# Antibody Fv variants against the bacterial protein CcgAII

Target sequence: MTTQTLEQTLEDFRRQCESFARKQQPRCGLIYELYQRRLSADIDGYLAGVPAEYREELIAVARREFDYLTQDEIAEEIRQDRENDYCSHGIERNCCPLGCGDLDDY

Starting Fv: VH: QVQLVQSGAEVKKPGASVKVSCKAFGYTSLLIPIHWVRQAPGQGLEWVGWILLIIGLTNYAQKFQGRVTMTRDTSISTAYMELSRLRSDDTAVYYCARQGPKIPGLIIWGQGTMVTVSS VL: DIQMTQSPSSVSASVGDRVTIACRASESVGIFLNWYQQRPGKAPQLLIYAASVLHSGVPSRFSGSGSGTDFTLTINSLQPEDFATYYCQQAWDNTLTFGGGTKLEIK

Here is the predicted structure of the unmutated complex.
């Protein structure tokens, strides 16, 4: 059985992240923060299945090349947006076309 | 700050192709599309299309479908727009632009590239 | 593609006047409607996003309103530096569509 090199593991990871990006793009319109959050969630799913020894370097690539945020970072962003009267789409609550000014917080 | 710098002016004959580059400087996201917008002399703004640099996915205005090709080289943070089978009415300034992360409008614009198509 | 119709195509006005520019979308764009100012020889600059939110540094004499298909840009107390062309632009779908522009000339 051939053990993959870190370089091959990174190549496979990039290819998978590109597949996730292609999947999520049509579902987000051009709302950047929605796209970023959904892509990051897909990446989390993949990272859960990788050996722990590679995880830190894969996360570094994800942050650098795919704007990855952890779930804790996303939760903090949402909390800050709520405190500044923004909805989870990154638009002011009273200006959001999805009616976020009427939404309850999660 | 993010800056978009475009390649220089081009003069072309009808039937030729032109390729314009747009290089991003500063911190930039591959998840935010680079848009291309043109403006013929004395005319309004016309959206040509966008490219998502992370995966090379494109979306073109119907008018340009089949004549425009957008590509990228992520290693140098550069987007390209190629327009083929040029006509005199393709004479325009071509801008690249992108939105901010929290602002759903085009806030970062390149300086524009004049493309002149003449016999 | 969503079509954006802008009116009037040009307007002449005096310093101090109130000017109103209309933009209509062929189908609902919610509040995903932007306004740009373009001064001669320069790239467009964002004035208003999300129909009514002023971009940083934009004077309060500018305002936007509307939702769905009908939108308005208003300039209260027109200043000499407001001579420019104004464009609306929808950002609702995976395309962007600009209105035809309104050239504002100062008398």
């Amino acid at each position: 059985m051939t053990t993959q090199t870190l370089e091959q593991t990174l190549e496979d990871f990039r290819r998978q992240c590109e597949s996730f990006a292609r999947k999520q793009q049509p579902r987000c319109g051009l709302i950047y923060e929605l796209y970023q959050r959904r892509l990051s969630a897909d990446i989390d799913g993949y990272l859960a299945g990788v050996p722990a020894e590679y995880r830190e370097e894969l996360i570094a690539v994800a942050r650098r090349e795919f704007d990855y945020l952890t779930q804790d970072e996303i939760a903090e962003e949402i909390r800050q947006d709520r405190e500044n009267d923004y909805c989870s789409h990154g638009i002011e609550r009273n200006c959001c076309p999805l009616g976020c000014g009427d939404l309850d917080d999660y | 700050q993010v800056q978009l710098v475009q390649s220089g002016a081009e003069v072309k004959k009808p039937g030729a192709s032109v390729k314009v580059s747009c290089k991003a400087f500063g911190y930039t996201s591959l998840l935010i599309p680079i848009h291309w917008v043109r403006q013929a002399p004395g005319q309004g703004l016309e959206w040509v299309g966008w490219i998502l640099l992370i995966i090379g996915l494109t979306n073109y205005a119907q008018k340009f479908q089949g004549r425009v090709t957008m590509t990228r080289d992520t290693s140098i943070s550069t987007a390209y727009m190629e327009l083929s089978r040029l006509r005199s009415d393709d004479t325009a300034v071509y801008y690249c632009a992108r939105q901010g992360p929290k602002i759903p409008g085009l806030i970062i614009w390149g300086q524009g590239t004049m493309v002149t198509v003449s016999s | 593609d969503i079509q954006m119709t802008q009116s009037p195509s040009s307007v002449s006005a005096s310093v101090g006047d109130r000017v109103t520019i209309a933009c209509r979308a062929s189908e609902s764009v919610g509040i995903f409607l932007n306004w740009y100012q373009q001064r001669p020889g320069k790239a467009p600059q964002l004035l208003i996003y999300a129909a009514s939110v002023l971009h940083s540094g934009v004077p309060s004499r500018f305002s936007g309103s509307g939702s769905g298909t009908d939108f308005t840009l208003t300039i209260n107390s027109l200043q000499p530096e407001d001579f420019a062309t104004y464009y609306c632009q929808q950002a609702w779908d995976n395309t962007l569509t600009f209105g035809g522009g309104t050239k504002l000339e100062i008398k």

HC and LC denote the binder's heavy and light chains, and numbering is sequential along each chain. All structures and outcomes here were computed, and none was measured.

The site was largely helical. In the starting model, CDR-H1 lay against target Tyr32, Tyr35, Leu39 and Asp67, while CDR-H2 covered Phe66 and the helix face from Glu18 to Gln25. CDR-H3 reached target Glu33 and Asp81, and the LC met loops around target Ile31, Cys95 and Pro97.

## Design 1: HC L52F and I55V

In this model, HC L52F and I55V appeared to leave the binder far better at binding the target. In CDR-H2, Phe52 kept leucine's contacts with target Gln25 and Tyr35 and also reached Leu30. HC Val55 still touched target Glu18 and Arg22 but lost Ala21 and a backbone hydrogen bond to Arg22. The ring's wider reach may have outweighed those losses, though neither mutation was tested alone. This became the running best.

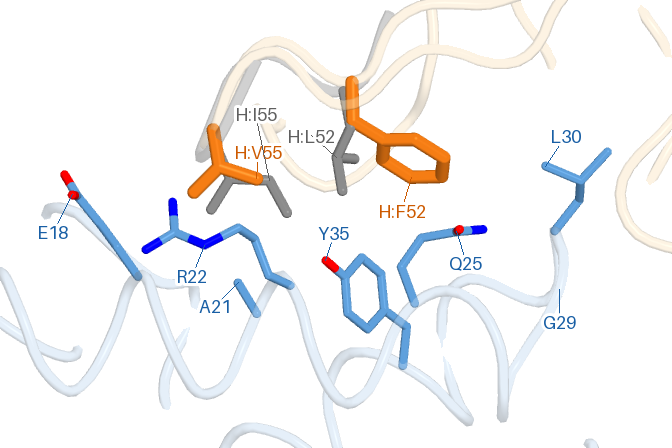
HC L52F and I55V, with old side chains in gray, new ones in orange, and target residues including Arg22, Leu30 and Tyr35 in blue. Here and below, any dashes link polar atoms that lie close in one sampled model; the text follows the consensus of the predictions, so the two can differ.

## Design 2: HC F52I and P104Y, LC I31N

Predicted affinity following HC F52I, HC P104Y and LC I31N increased relative to the running best. HC Ile52 gave up target Leu30, which HC His35 now touched. Where proline had made no steady contact, HC Tyr104 lay against target Ile31 and Ile91 and hydrogen-bonded to Glu33. LC Asn31 traded packing on target Pro97 for a hydrogen bond to the Cys95 backbone, a natural partner for an amide. All three mutations were carried forward.

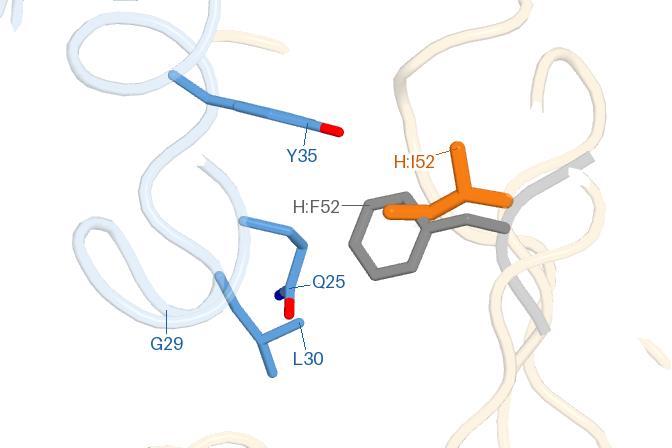
HC F52I beside target Gln25, Leu30 and Tyr35.

## Design 3: HC Y27H, LC A50Y and N94Y

With HC Y27H, LC A50Y and LC N94Y in place, the binder was predicted to fall far short of the running best. LC Asn94 had hydrogen-bonded to target Gln25, LC Ala50 had rested on Cys95, and HC Tyr27 had grazed Asp67. The new tyrosines may have been too bulky, but the complex could not be modelled with confidence.

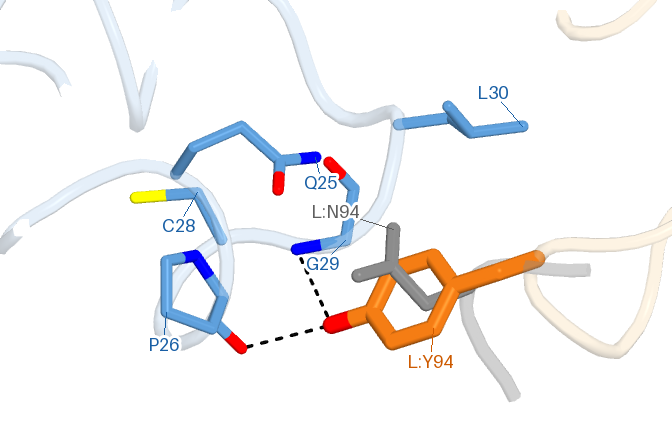
LC N94Y near target Gln25, Pro26 and Gly29.

## Design 4: HC L30H, V55W and K102G

HC L30H, V55W and K102G appeared to make the modelled binder much worse at binding, and no reliable pose emerged. HC Leu30 had been peripheral, whereas HC Lys102 had formed a salt bridge with target Asp81, which glycine cannot supply. Tryptophan may also have crowded target Glu18 and Arg22, where HC Val55 had fitted.

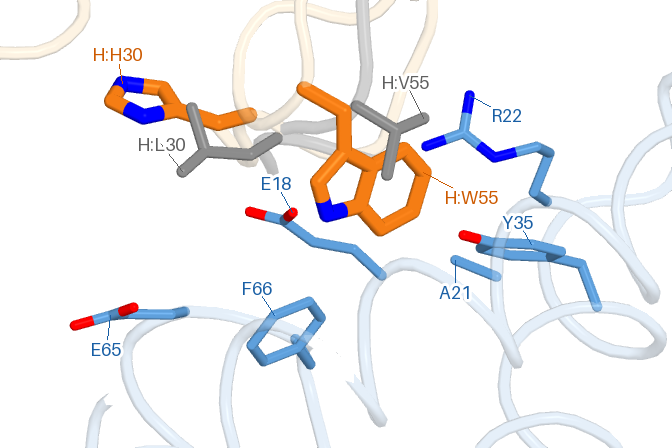
HC V55W and L30H with target Glu18, Arg22 and Glu65.

## Design 5: HC P33I and I54Y, LC N94L

Against the running best, computed affinity dropped sharply after HC P33I, HC I54Y and LC N94L. HC Pro33 had brushed target Leu30, and HC Ile54 had packed against Glu65 and Phe66. Leucine lacks the amide of LC Asn94, which had bonded to target Gln25. The new placement was too uncertain to reveal a cause.

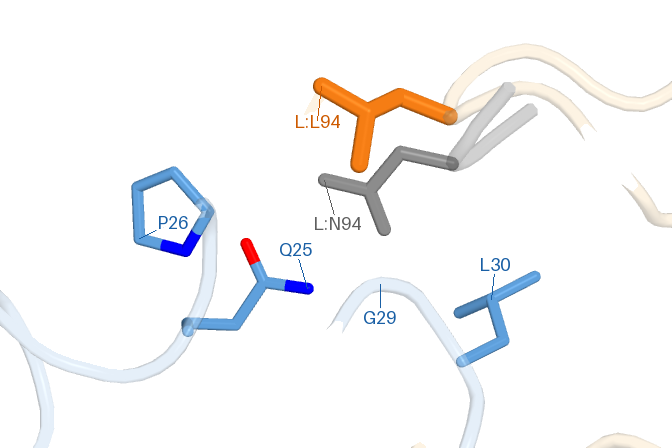
LC N94L, laid onto the earlier pose, near target Gln25 and Gly29.

## Design 6: HC L57H, LC N31W

Carrying HC L57H and LC N31W, the binder was expected to underperform the running best by a wide margin. HC Leu57 had covered target Gln25, and LC Asn31 had bonded to the Cys95 backbone. A large indole may fit poorly against that loop, although there was no dependable pose to confirm it.

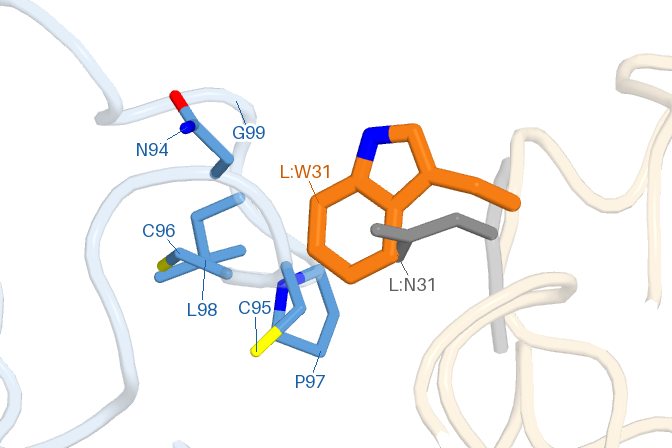
LC N31W, overlaid on the earlier pose, beside target Cys95 and Pro97.

## Design 7: LC F32Y, A91K and T95V

In the model, LC F32Y, A91K and T95V left the binder far worse at binding. LC Phe32 had packed against target Ile31 and Pro97, but the Fv shifted and LC Tyr32 met Gln80 instead. LC positions 91 and 95 lost their slight contact with target Leu30, and the hydrogen bond from LC Asn94 to Gln25 disappeared. A long, charged lysine may have been hard to accommodate beside that nonpolar patch.

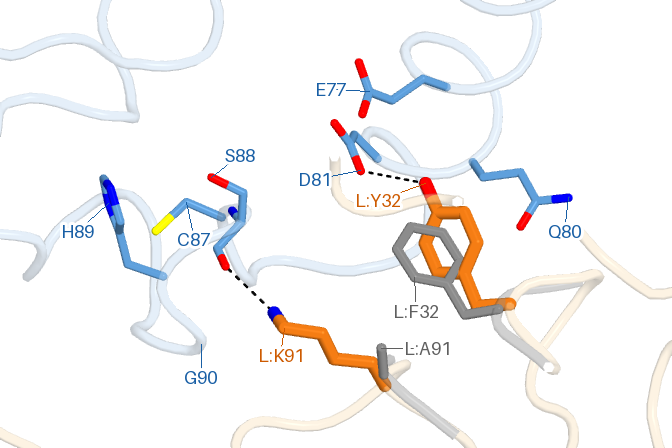
LC F32Y and A91K near target Gln80, Ser88 and Gly90, with the old binder laid onto the new pose.

## Design 8: LC W92K and N94T

Predicted affinity decreased from the running best following LC W92K and N94T. In CDR-L3, Lys92 lost tryptophan's glancing contact with target Pro97. LC Thr94 touched target Gly29 and Leu30 but lacked asparagine's hydrogen bond to Gln25, and HC Trp50 also left Gln25. A looser hold on that glutamine plausibly contributed.

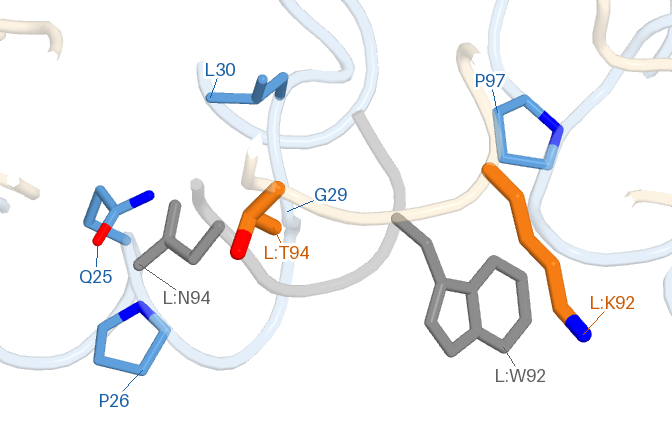
LC N94T and W92K with target Gln25, Leu30 and Pro97.

## Design 9: HC Y104V, LC F32Y

With HC Y104V and LC F32Y in place, the binder was predicted to roughly match the running best. HC Val104 packed against target Leu30 and Ile31 without tyrosine's hydrogen bond to Glu33, while HC Lys102 regained a salt bridge to that glutamate. LC Tyr32 kept target Ile31 but lost Pro97. Gains and losses may have cancelled, and neither mutation was kept.

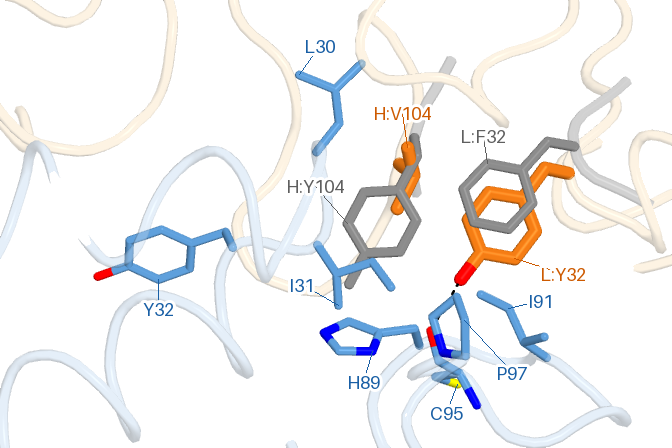
HC Y104V and LC F32Y around target Leu30, Ile31 and Pro97.

## Design 10: HC V55I and Y104P, LC D93G

In this model, HC V55I, HC Y104P and LC D93G appeared to improve binding. Both HC mutations restored starting residues: Ile55 recovered target Ala21, and Pro104 gave up tyrosine's contacts. LC Asp93 had had no steady partner, whereas Gly93 formed a backbone-to-backbone hydrogen bond with target Leu30. Glycine's flexibility may have helped CDR-L3 approach, but its effect was not isolated. This became the running best.

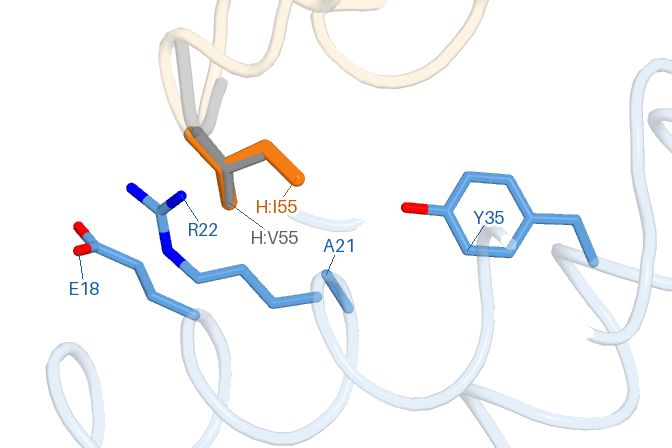
HC V55I beside target Glu18, Ala21 and Arg22.

## Design 11: HC Y27N and W50R, LC A50S

With the running best as reference, modelled affinity fell steeply following HC Y27N, HC W50R and LC A50S. HC Trp50 had spanned target Gln25 and Leu30, but arginine kept only Gln25, and HC Asn27 made no lasting contact. The Fv moved, breaking the LC Gly93 backbone bond. A new hydrogen bond from LC Ser50 to the target Cys95 backbone apparently could not compensate.

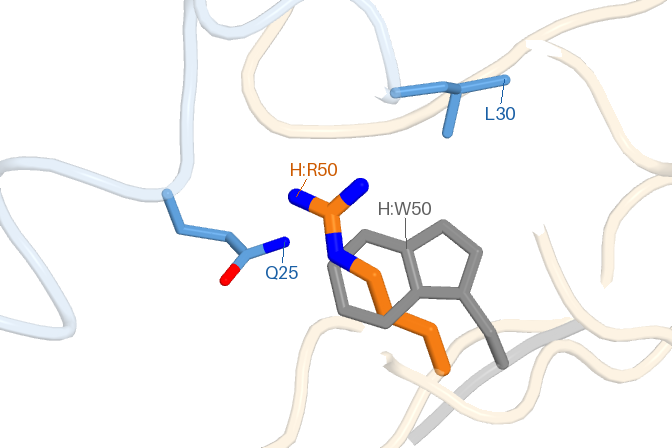
HC W50R next to target Gln25 and Leu30.

## Design 12: HC L31R, LC Y49H and G93M

With HC L31R, LC Y49H and LC G93M, the binder trailed the running best badly in predicted binding. HC Arg31 gained a salt bridge to target Asp67 but lost leucine's contacts with Tyr35 and Leu39. The pose changed, and HC Ser29 lost its hydrogen bond to Asp67. LC Met93 preserved the backbone bond and LC His49, in the framework, stayed marginal, so lost nonpolar packing seemed a likelier cause.

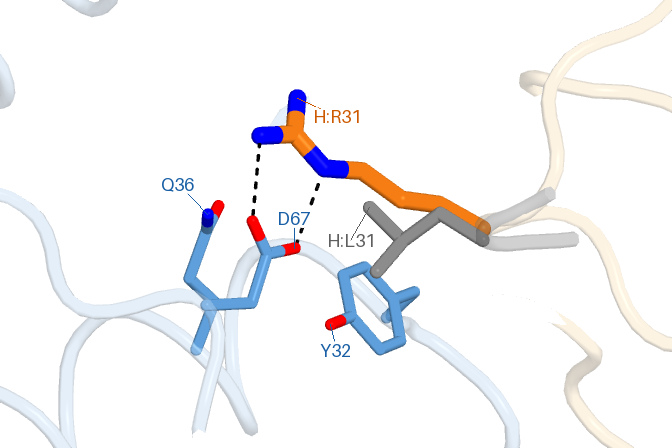
HC L31R near target Tyr32, Gln36 and Asp67, with the old binder laid onto the new pose.

## Design 13: HC L31Y and I52F

HC L31Y and I52F appeared to leave the binder worse at binding in the model. HC Phe52 touched target Tyr35, as isoleucine had. HC Tyr31, however, left target Tyr32, Tyr35 and Leu39 for the stretch from Arg64 to Asp67, and the Fv shifted. The ring may have been too large for the space leucine had filled.

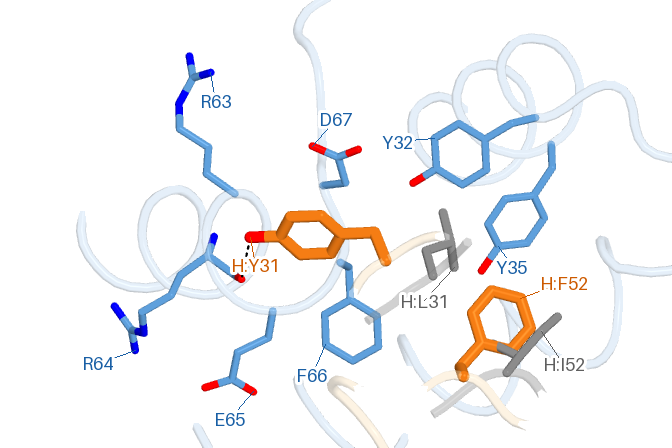
HC L31Y and I52F among target Tyr35, Arg64, Phe66 and Asp67.

## Design 14: HC I52V and I54N, LC V53I

Expected affinity after HC I52V, HC I54N and LC V53I was far below that of the running best. The shorter HC Val52 no longer reached target Tyr35. HC Asn54 exchanged packing on target Glu65 and Phe66 for a hydrogen bond to the Glu65 backbone. LC Ile53 picked up target Glu92, seemingly too little to offset the reduced nonpolar surface of CDR-H2.

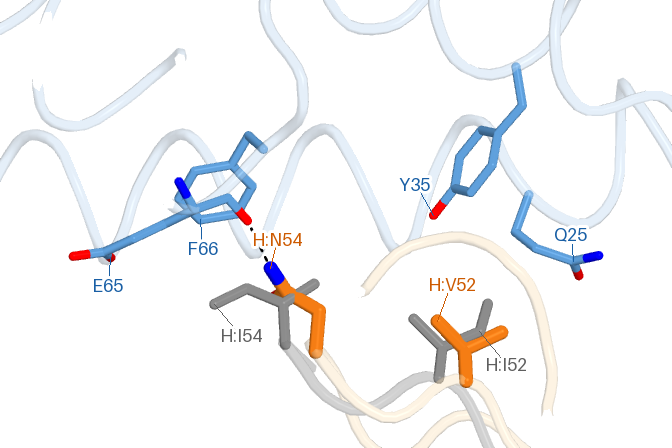
HC I54N and I52V with target Tyr35, Glu65 and Phe66.

## Design 15: HC W50N and I54R

With HC W50N and I54R in place, the binder was predicted to underperform the running best. HC Asn50 lost tryptophan's contacts with target Gln25 and Leu30, and the LC Gly93 backbone bond went too. HC Arg54 formed salt bridges with target Glu18 and Glu65 but sat near Arg14. Repulsion and lost packing may have outweighed the new charge pairs.

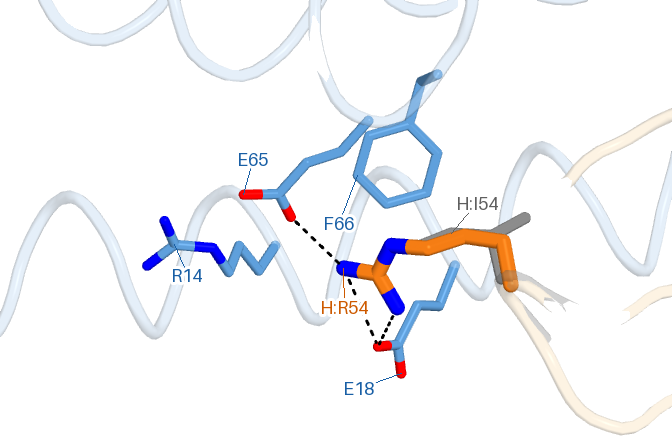
HC I54R among target Arg14, Glu18, Glu65 and Phe66.

## Design 16: HC L31Q and I54N, LC G93Q

In this model, HC L31Q, HC I54N and LC G93Q appeared to weaken binding. HC Gln31 hydrogen-bonded to target Tyr35 but lost Tyr32 and Leu39. HC Asn54 again bonded to the target Glu65 backbone and let go of Phe66, while LC Gln93 only skimmed Leu30. The added polar contacts seemed a poor exchange for the lost packing and backbone pairing.

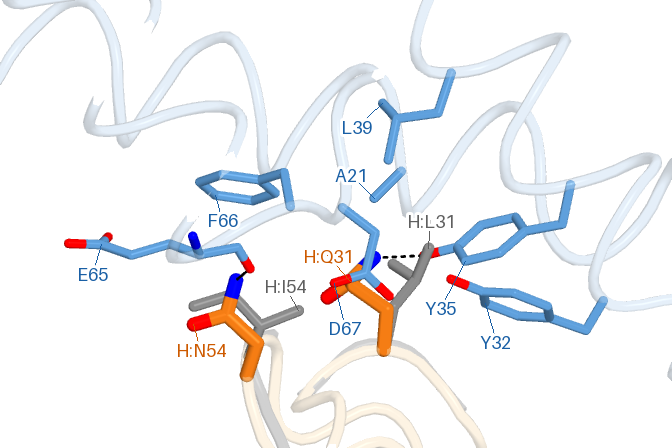
HC L31Q and I54N near target Tyr32, Tyr35, Leu39 and Glu65.

## Design 17: HC L30G and L57I

Computed affinity following HC L30G and L57I decreased relative to the running best. HC Gly30 lost a faint contact with target Glu65, HC Ile57 lay against Arg22 instead of Gln25, and HC Ile52 came off Tyr35. Isoleucine branches closer to the backbone than leucine, which may have altered how CDR-H2 sat, and glycine may have loosened CDR-H1.

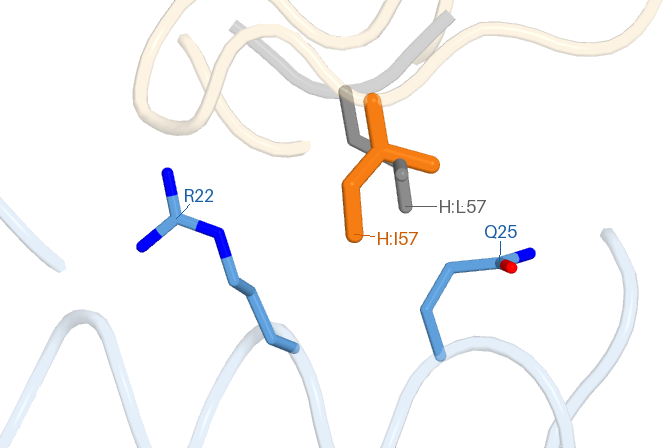
HC L57I beside target Arg22 and Gln25.

## Design 18: LC N31Y, S52D and L96R

Bearing LC N31Y, S52D and L96R, the binder was predicted to perform far below the running best. LC Tyr31 lost asparagine's bond to the target Cys95 backbone and, like LC Asp52, only grazed target Asn94. LC Arg96 packed against target Leu30, which leucine had merely brushed, and the LC Gly93 bond disappeared. Losing both bonds to the target backbone probably contributed.

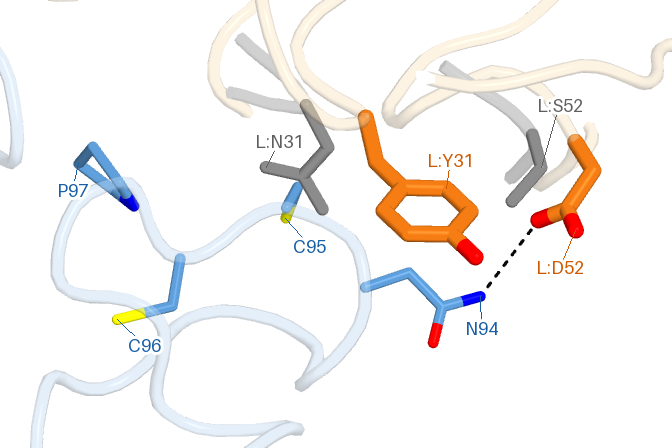
LC N31Y and S52D near target Asn94, Cys95 and Pro97.

## The overall best design

Design 10 was the overall best, with a confidently modelled interface and far better predicted binding than the start. Its net mutations were HC L52I, LC I31N and LC D93G.

Final Fv: VH: QVQLVQSGAEVKKPGASVKVSCKAFGYTSLLIPIHWVRQAPGQGLEWVGWIILIIGLTNYAQKFQGRVTMTRDTSISTAYMELSRLRSDDTAVYYCARQGPKIPGLIIWGQGTMVTVSS VL: DIQMTQSPSSVSASVGDRVTIACRASESVGNFLNWYQQRPGKAPQLLIYAASVLHSGVPSRFSGSGSGTDFTLTINSLQPEDFATYYCQQAWGNTLTFGGGTKLEIK

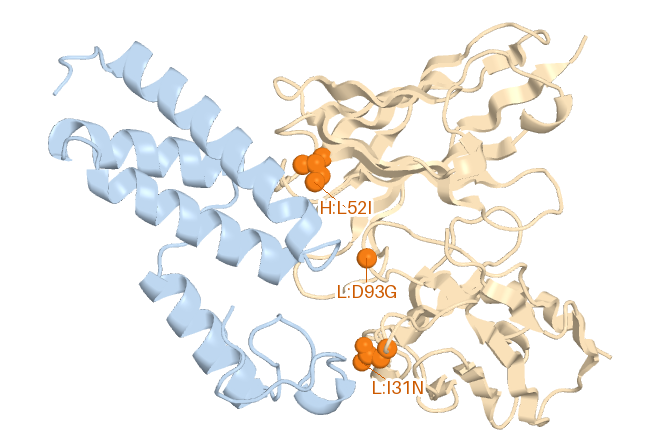
The whole complex, with the target in pale blue, the binder in pale orange and side chains that differ from the start as orange spheres.

## What CcgAII wanted from a binder

Mutations always came in groups, so preferences at single positions are inferences. The predictions favored a largely nonpolar HC surface. HC Leu31 lay against target Tyr32, Tyr35 and Leu39, and HC Trp50 spanned Gln25 and Leu30. Isoleucines at HC 52, 54 and 55 met target Tyr35, Phe66 and Ala21 respectively, and HC Leu57 covered Gln25. HC 104 appeared more tolerant, with proline, tyrosine and valine all present in competitive designs.

Around that core, the favored polar contacts were HC Ser29 with target Asp67, HC Lys102 with target Glu33 and Asp81, LC Asn31 with the target Cys95 backbone, and LC Asn94 with target Gln25. LC Gly93 paired with the target Leu30 backbone, and the ring of LC Phe32 covered target Ile31 and Pro97.

The predictions disfavored designs with polar or charged replacements at HC 31, 50 or 54, even when these made new hydrogen bonds or salt bridges. They also went against designs that removed HC Lys102, put large aromatics at HC 55 or LC 31, 50 or 94, or placed positive charges at LC 91 or 96 beside target Leu30.